# Nanobody substitutions against archaeal elongation factor 1-beta

Target sequence: MELNVVTTLRIMPTDPGIDLESIKEDLEEIVKQFGKIHKTEVKPVAFGLNSLEVVILLNDSKGGMEEIESRVRGLNGVGSVEVIDISRL

Starting nanobody, numbered sequentially: QVQLVESGGGLVQAGASLRLSCAASGSIDSSDILLMGWYRQAPGKQRELVAAIIVVDDSTNYADSVKGRFTISRDRAKNMVYLQMNSLKPEDTAVYYCNFLYLVGTRVEDSWGQGTQVTVSS

Backbone model:
Amino acid sequence: MELNVVTTLRIMPTDPGIDLESIKEDLEEIVKQFGKIHKTEVKPVAFGLNSLEVVILLNDSKGGMEEIESRVRGLNGVGSVEVIDISRL
Amino acid sequence: QVQLVESGGGLVQAGASLRLSCAASGSIDSSDILLMGWYRQAPGKQRELVAAIIVVDDSTNYADSVKGRFTISRDRAKNMVYLQMNSLKPEDTAVYYCNFLYLVGTRVEDSWGQGTQVTVSS
Repeated sequence: MELNVVTTLRIMPTDPGIDLESIKEDLEEIVKQFGKIHKTEVKPVAFGLNSLEVVILLNDSKGGMEEIESRVRGLNGVGSVEVIDISRL
Repeated sequence: QVQLVESGGGLVQAGASLRLSCAASGSIDSSDILLMGWYRQAPGKQRELVAAIIVVDDSTNYADSVKGRFTISRDRAKNMVYLQMNSLKPEDTAVYYCNFLYLVGTRVEDSWGQGTQVTVSS
């Protein structure tokens, strides 16, 4: 599989008590079907709430971006998913 | 801003080998590097991809014209990338540019070297 797109997602949990490491693990299982995770970071947002920012490499001919977004939005504890950057490699 | 410096170019006869090197200077976290690559531009032609490494899995991509003759590799510890060029042809004559693609925060940026000339005489 040829990786030719890099994208950054910002994942917001529903509340501060959500275990971001569990979301990261579930995300890894979703992403490996379409590409690879390059990097993850936990970023503070506000009011004790943290986000998970994830850099993912994909092959754009597989249509994986929308599927990843949809599956991640369905994960337990995920409040929102935002695509904050997309670039071609 | 990351500065890239190529070295190893020169004038050689057809059939010879050269090894290009590219070093990154400046402050860059190796975990932020996404891709290291080599491009070339011959007079009157567009710059074209020669070879690239995707850092996350070290997968490589080569232009059809160089497959089997050129090999891209990297030094993970030093943020260096190399191009071993074997069985050189006059058609390989070009300025060769190093390119790094990397993260600045959440944005993807790139840097290019100034280039190194490779000339292959028949």

All structures and binding effects here are computed, not measured.

## Round 1: Val108→Ala

Problem: What does Val108→Ala in CDR3 do to the starting nanobody?

Solution: Predicted affinity is essentially unchanged, so the parent sequence stays. Neither version is placed reliably on the target, leaving no contacts to compare.

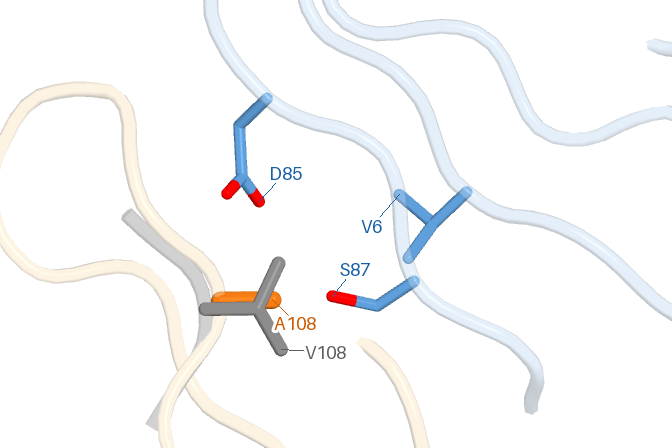
Val108→Ala with target Val6, Asp85 and Ser87 (old side chain gray, new orange, target blue). Here and below, any dashes link polar atoms that lie close in one sampled model; the discussion ignores those that don't recur across predictions.

## Round 2: Leu34→Val + Leu35→Pro + Ile54→Ser + Asp57→Asn

Problem: How do these paired substitutions in CDR1 and CDR2 fare?

Solution: The variant is predicted to bind worse and is dropped. Its placement remains uncertain, so contacts cannot explain why.

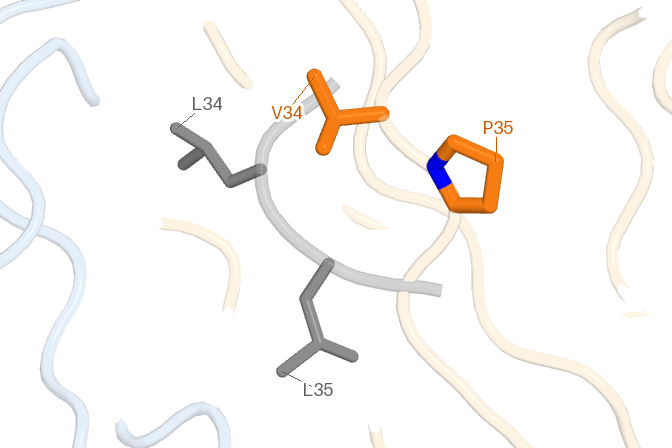
Leu34→Val + Leu35→Pro, with no target residue close enough to draw.

## Round 3: Leu101→Ile

Problem: Does moving a side-chain branch in CDR3 matter?

Solution: Leu101→Ile is expected to enhance affinity and enters the parent sequence. A credible complex emerges, with Ile101 against target Leu89. Branching nearer the backbone may steady the loop while preserving its hydrophobic character.

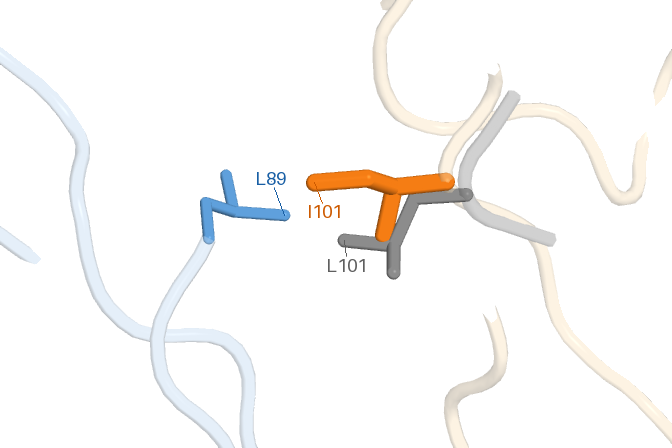
Leu101→Ile with target Leu89.

## Round 4: Leu35→Phe

Problem: What follows from an aromatic ring at this CDR1 position?

Solution: Predicted affinity falls, and Leu35 stays. Phe35 packs against target Leu89, which leucine only grazed, and binder Val56 gains contact with target His38. These added contacts do not explain the loss.

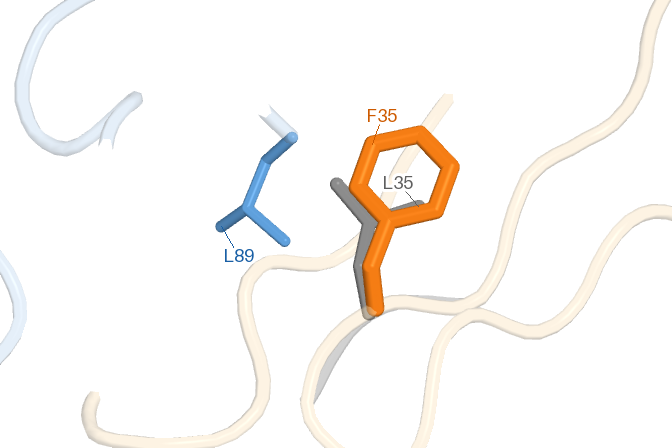
Leu35→Phe with target Leu89.

## Round 5: Leu34→Met + Leu35→Ala + Ile54→Val + Ile101→Asn

Problem: What happens when all three CDRs change this way?

Solution: The result is a large predicted loss, and the set is discarded. In the parent sequence, Leu34 rests against target Val6, His38 and Leu89, Ile101 meets Leu89, and Leu35 and Ile54 make glancing contacts. The variant has no dependable placement. Reduced hydrophobic packing is a plausible cause, but no substitution can be singled out.

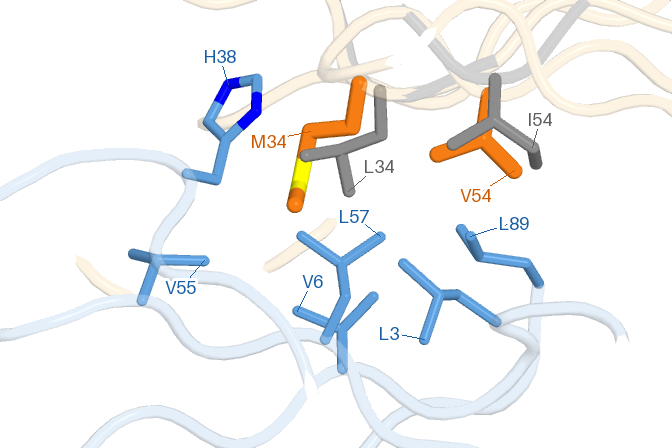
Leu34→Met + Ile54→Val with target Leu3, Val6, His38, Leu57 and Leu89.

## Round 6: Ile101→Met

Problem: How does an unbranched side chain compare here in CDR3?

Solution: Methionine is predicted to bind worse, so Ile101 remains. Both touch target Leu89. Since isoleucine also beats leucine, its stiffer shape may matter more than hydrophobicity alone.

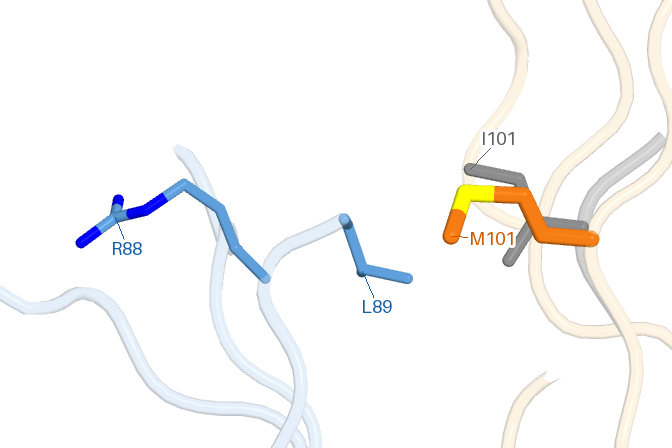
Ile101→Met with target Arg88 and Leu89.

## Round 7: Val108→Ala

Problem: What does this CDR3 substitution do with Ile101 present?

Solution: It is expected to reduce affinity and is not kept. Val108 now lies against target Val6 and Ser87, and with alanine the complex becomes uncertain. Trimming probably removes useful contact, whereas round 1 had no settled interface to disturb.

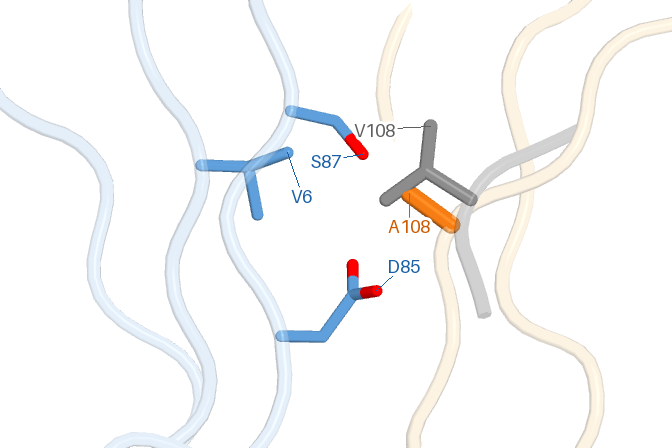
Val108→Ala with target Val6, Asp85 and Ser87.

## Round 8: Leu34→Ala + Leu35→Phe + Val56→Ile + Val108→Pro

Problem: How does this combination across the three CDRs perform?

Solution: Predicted affinity rises, and all four substitutions carry forward. The nanobody shifts, and Phe35 spreads across target Leu3, Asn4, Val5, Val6 and Leu89, while Ala34 gives up leucine's close packing. Ile56 adds target Leu57 to its Lys36 contact, and Pro108 adds target Asp85 to Val6 and Ser87.

Binder Ala52, Ile54 and Leu103 also gain packing, while Thr106 leaves target Ile84. A smaller neighbor may give Phe35 room it lacked in round 4, though the credit belongs to the set.

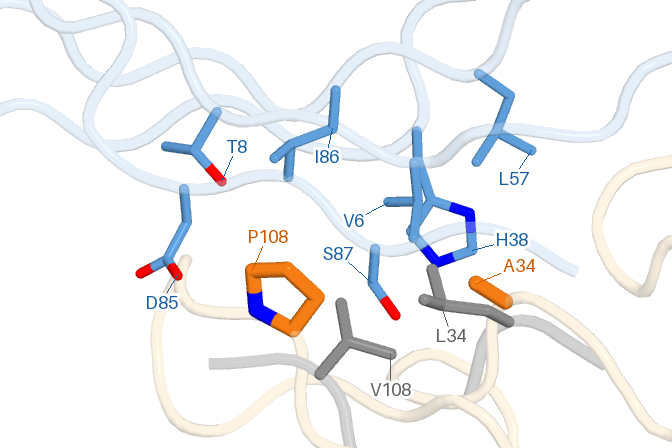
Val108→Pro + Leu34→Ala with target Val6, His38, Leu57, Asp85 and Ser87.

## Round 9: Ala34→Asn

Problem: What is the effect of an amide at this CDR1 position?

Solution: Predicted affinity falls sharply, so Ala34 stays. Alanine just brushes target His38 and Leu57; with asparagine, no trustworthy complex forms. Leucine was accommodated earlier, so an unsatisfied polar group may be the problem more than size.

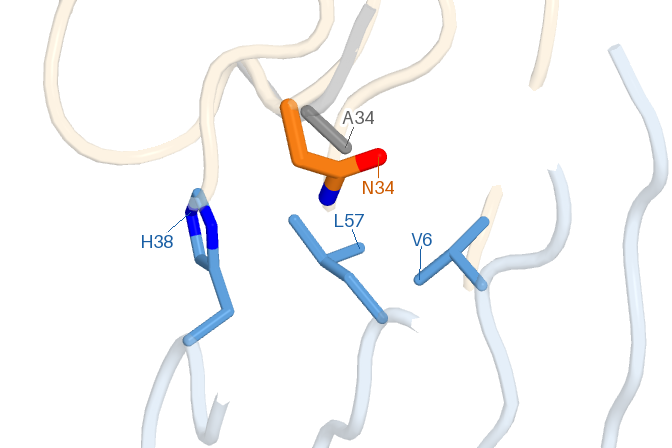
Ala34→Asn with target Val6, His38 and Leu57.

## Round 10: Ile54→Thr

Problem: How does a smaller, more polar CDR2 residue fare?

Solution: Threonine brings a predicted gain and joins the parent sequence. Ile54 packs against target Leu3, whereas Thr54 only skims Leu3 and Leu57. Binder Ile56 also loses its packing with target Lys36 and Leu57. The contacts leave this gain unexplained.

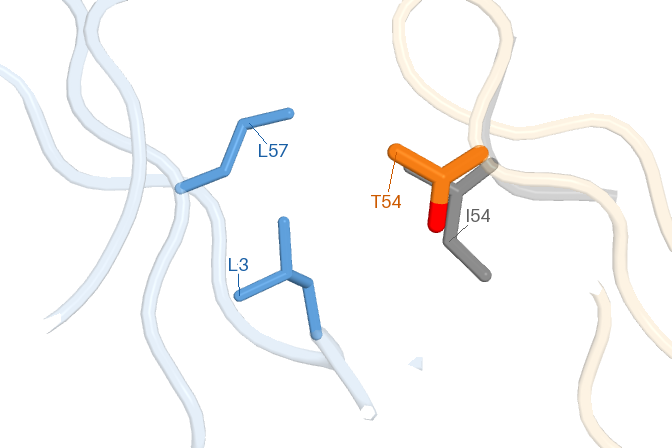
Ile54→Thr with target Leu3 and Leu57.

## Round 11: Ala34→Gln + Leu103→Glu + Arg107→Tyr + Asp110→Ser

Problem: What comes of one CDR1 substitution and three that alter CDR3 charges?

Solution: The variant is predicted to bind far worse and is set aside, with no reliable placement. It replaces Leu103, which packs against target His38, Lys39 and Val55, and Arg107, which forms a salt bridge with target Asp85 and a hydrogen bond to the Ile84 backbone. Ala34 touches lightly and Asp110 has no steady contact. Either lost anchor could matter, as could another amide at 34.

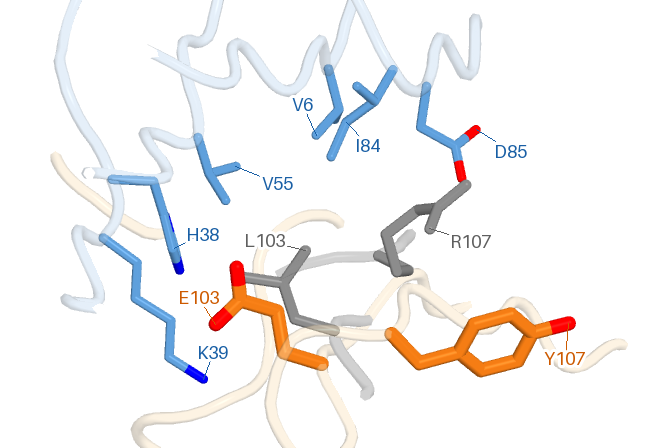
Leu103→Glu + Arg107→Tyr with target His38, Lys39, Val55, Ile84 and Asp85.

## Round 12: Pro108→Ser

Problem: What happens when this CDR3 proline gives way to serine?

Solution: The substitution is expected to enhance affinity and is adopted. Proline packs against target Val6, Asp85 and Ser87. Serine instead hydrogen-bonds to Asp85 and Ser87, with a further backbone bond to Asp85. Its hydroxyl, absent from valine, alanine and proline, appears to suit this polar strand.

Binder Ala34 and Ile56 gain packing on target Val6 and Leu57, respectively, although Arg107 loses its salt bridge and Ile101 leaves target Leu89.

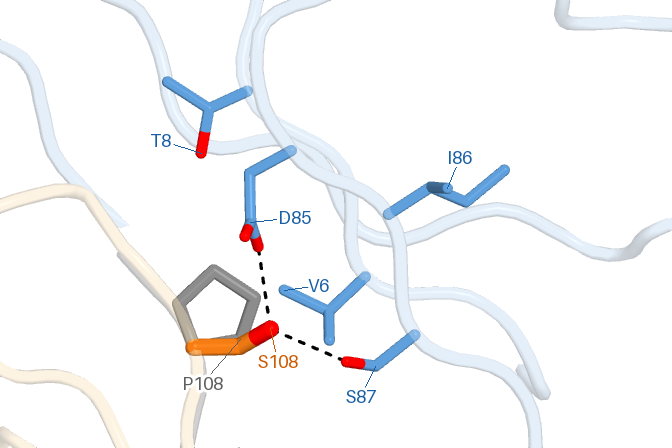
Pro108→Ser with target Val6, Asp85 and Ser87.

## Round 13: Asn61→Pro

Problem: How does proline perform at this CDR2 position?

Solution: A large predicted loss follows, and Asn61 is retained. Asparagine rests against target Glu2, which proline scarcely reaches. Despite gains at binder Ile56 and Ile101, Phe35 loses target Leu3 and Asn4, and Ala34 loses target Val6. Proline may distort the backbone enough to unseat neighboring CDR1.

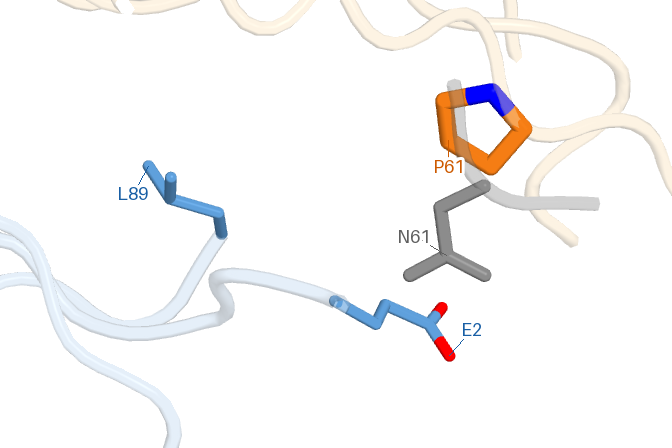
Asn61→Pro with target Glu2 and Leu89.

## Round 14: Gly105→Thr

Problem: What does adding a side chain here in CDR3 do?

Solution: Predicted affinity drops steeply, so Gly105 stays. Its backbone hydrogen bond to target Lys39 gives way to Thr105 bonds with target Asp85. Binder Ile56 and Ile101 gain contacts, but Asp32 loses its salt bridge to target Lys39, and Phe35 and Thr54 lose packing. Glycine probably permits a loop shape that threonine cannot adopt.

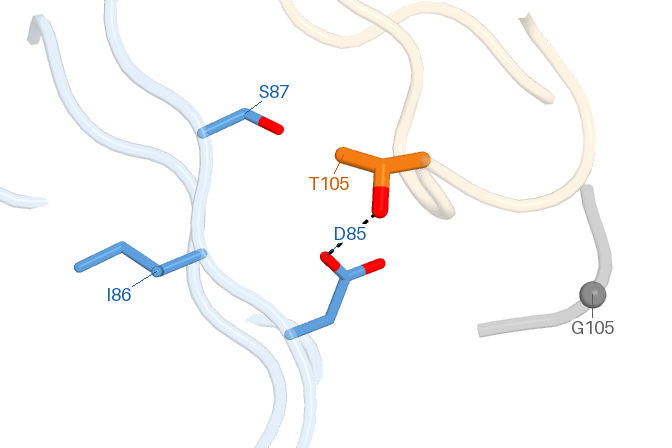
Gly105→Thr with target Asp85, Ile86 and Ser87.

## Round 15: Ser31→Thr + Thr54→Ile + Gly105→Trp + Thr106→Tyr

Problem: How do larger side chains across all three CDRs fare?

Solution: They are expected to reduce affinity greatly and are rejected. In the parent sequence, Ser31 and Gly105 make backbone hydrogen bonds with target His38 and Lys39, respectively, and Thr54 meets target Leu3. Thr106 hydrogen-bonds to target Thr8 and Glu53 and packs against Glu41, Glu53 and Val55. The variant cannot be placed with confidence. Adjacent aromatics may crowd CDR3, but their effect is not isolated.

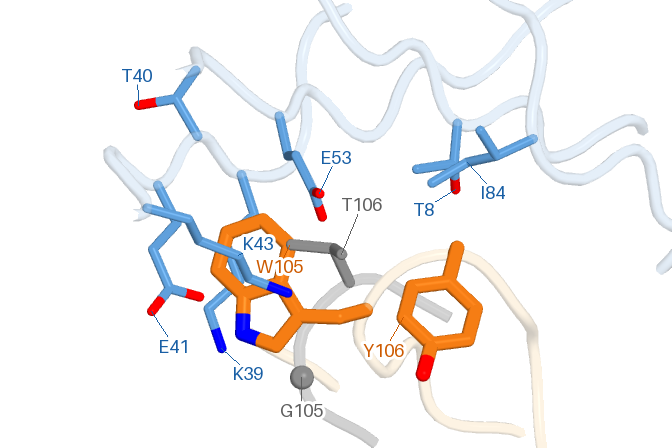
Thr106→Tyr + Gly105→Trp with target Thr8, Lys39, Glu41 and Glu53.

## Round 16: Leu103→Ala

Problem: What is the effect of shortening this CDR3 side chain?

Solution: Alanine is predicted to bind worse, and Leu103 remains. Leucine covers target His38, Lys39 and Val55, whereas alanine merely grazes the first two. Binder Ala34 and Phe35 also lose contacts, while Ile56 gains one. The site seems to need leucine's nonpolar bulk.

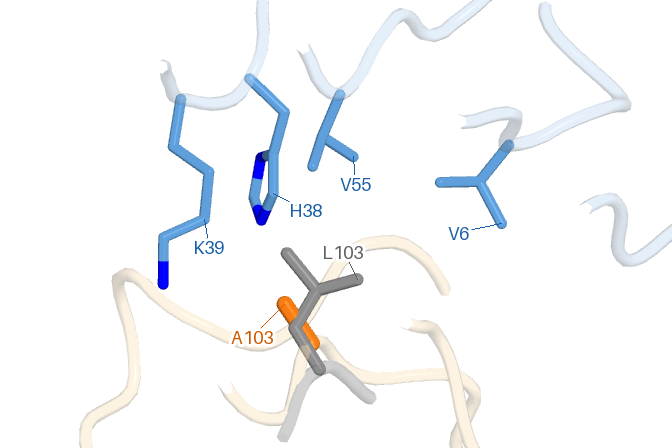
Leu103→Ala with target Val6, His38, Lys39 and Val55.

## What the predictions favor

The best design comes from round 12 and is predicted to bind far better than the start, with a confidently modelled interface. It carries Leu34→Ala + Leu35→Phe + Ile54→Thr + Val56→Ile + Leu101→Ile + Val108→Ser.

Final sequence: QVQLVESGGGLVQAGASLRLSCAASGSIDSSDIAFMGWYRQAPGKQRELVAAITVIDDSTNYADSVKGRFTISRDRAKNMVYLQMNSLKPEDTAVYYCNFIYLVGTRSEDSWGQGTQVTVSS

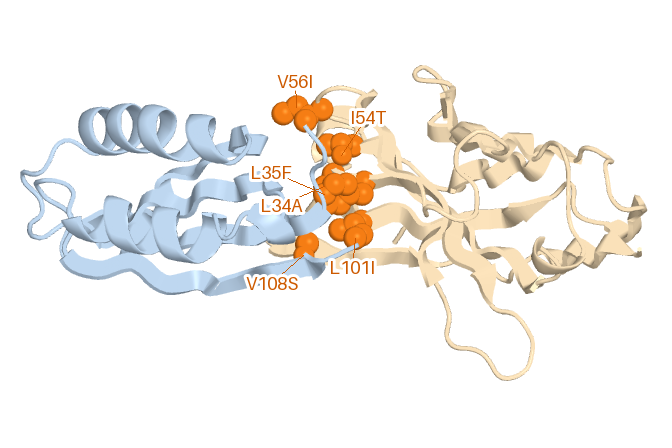
The final complex, with target pale blue, binder pale orange and side chains that differ from the start as orange spheres.

The predictions favor hydrophobic packing on the target's strands: binder Phe35, beside a small Ala34, covers target Leu3 through Val6, Leu57 and Leu89, while binder Leu103 covers target His38, Lys39 and Val55. Isoleucine is the preferred residue tried at binder position 101, and threonine beats isoleucine at 54.

Polar partners complete the modelled interface. Binder Ser108 bonds to target Asp85 and Ser87, and binder Thr106 to target Thr8 and Glu53. Binder Asp32 and Asp57 pair with target Lys39 and Lys36, respectively, and binder Gly105 offers a backbone bond to Lys39.

In the binder, the predictions argue against asparagine at 34, proline at 61, shortening Leu103 and replacing Gly105. They favor Phe35 only alongside its accompanying substitutions.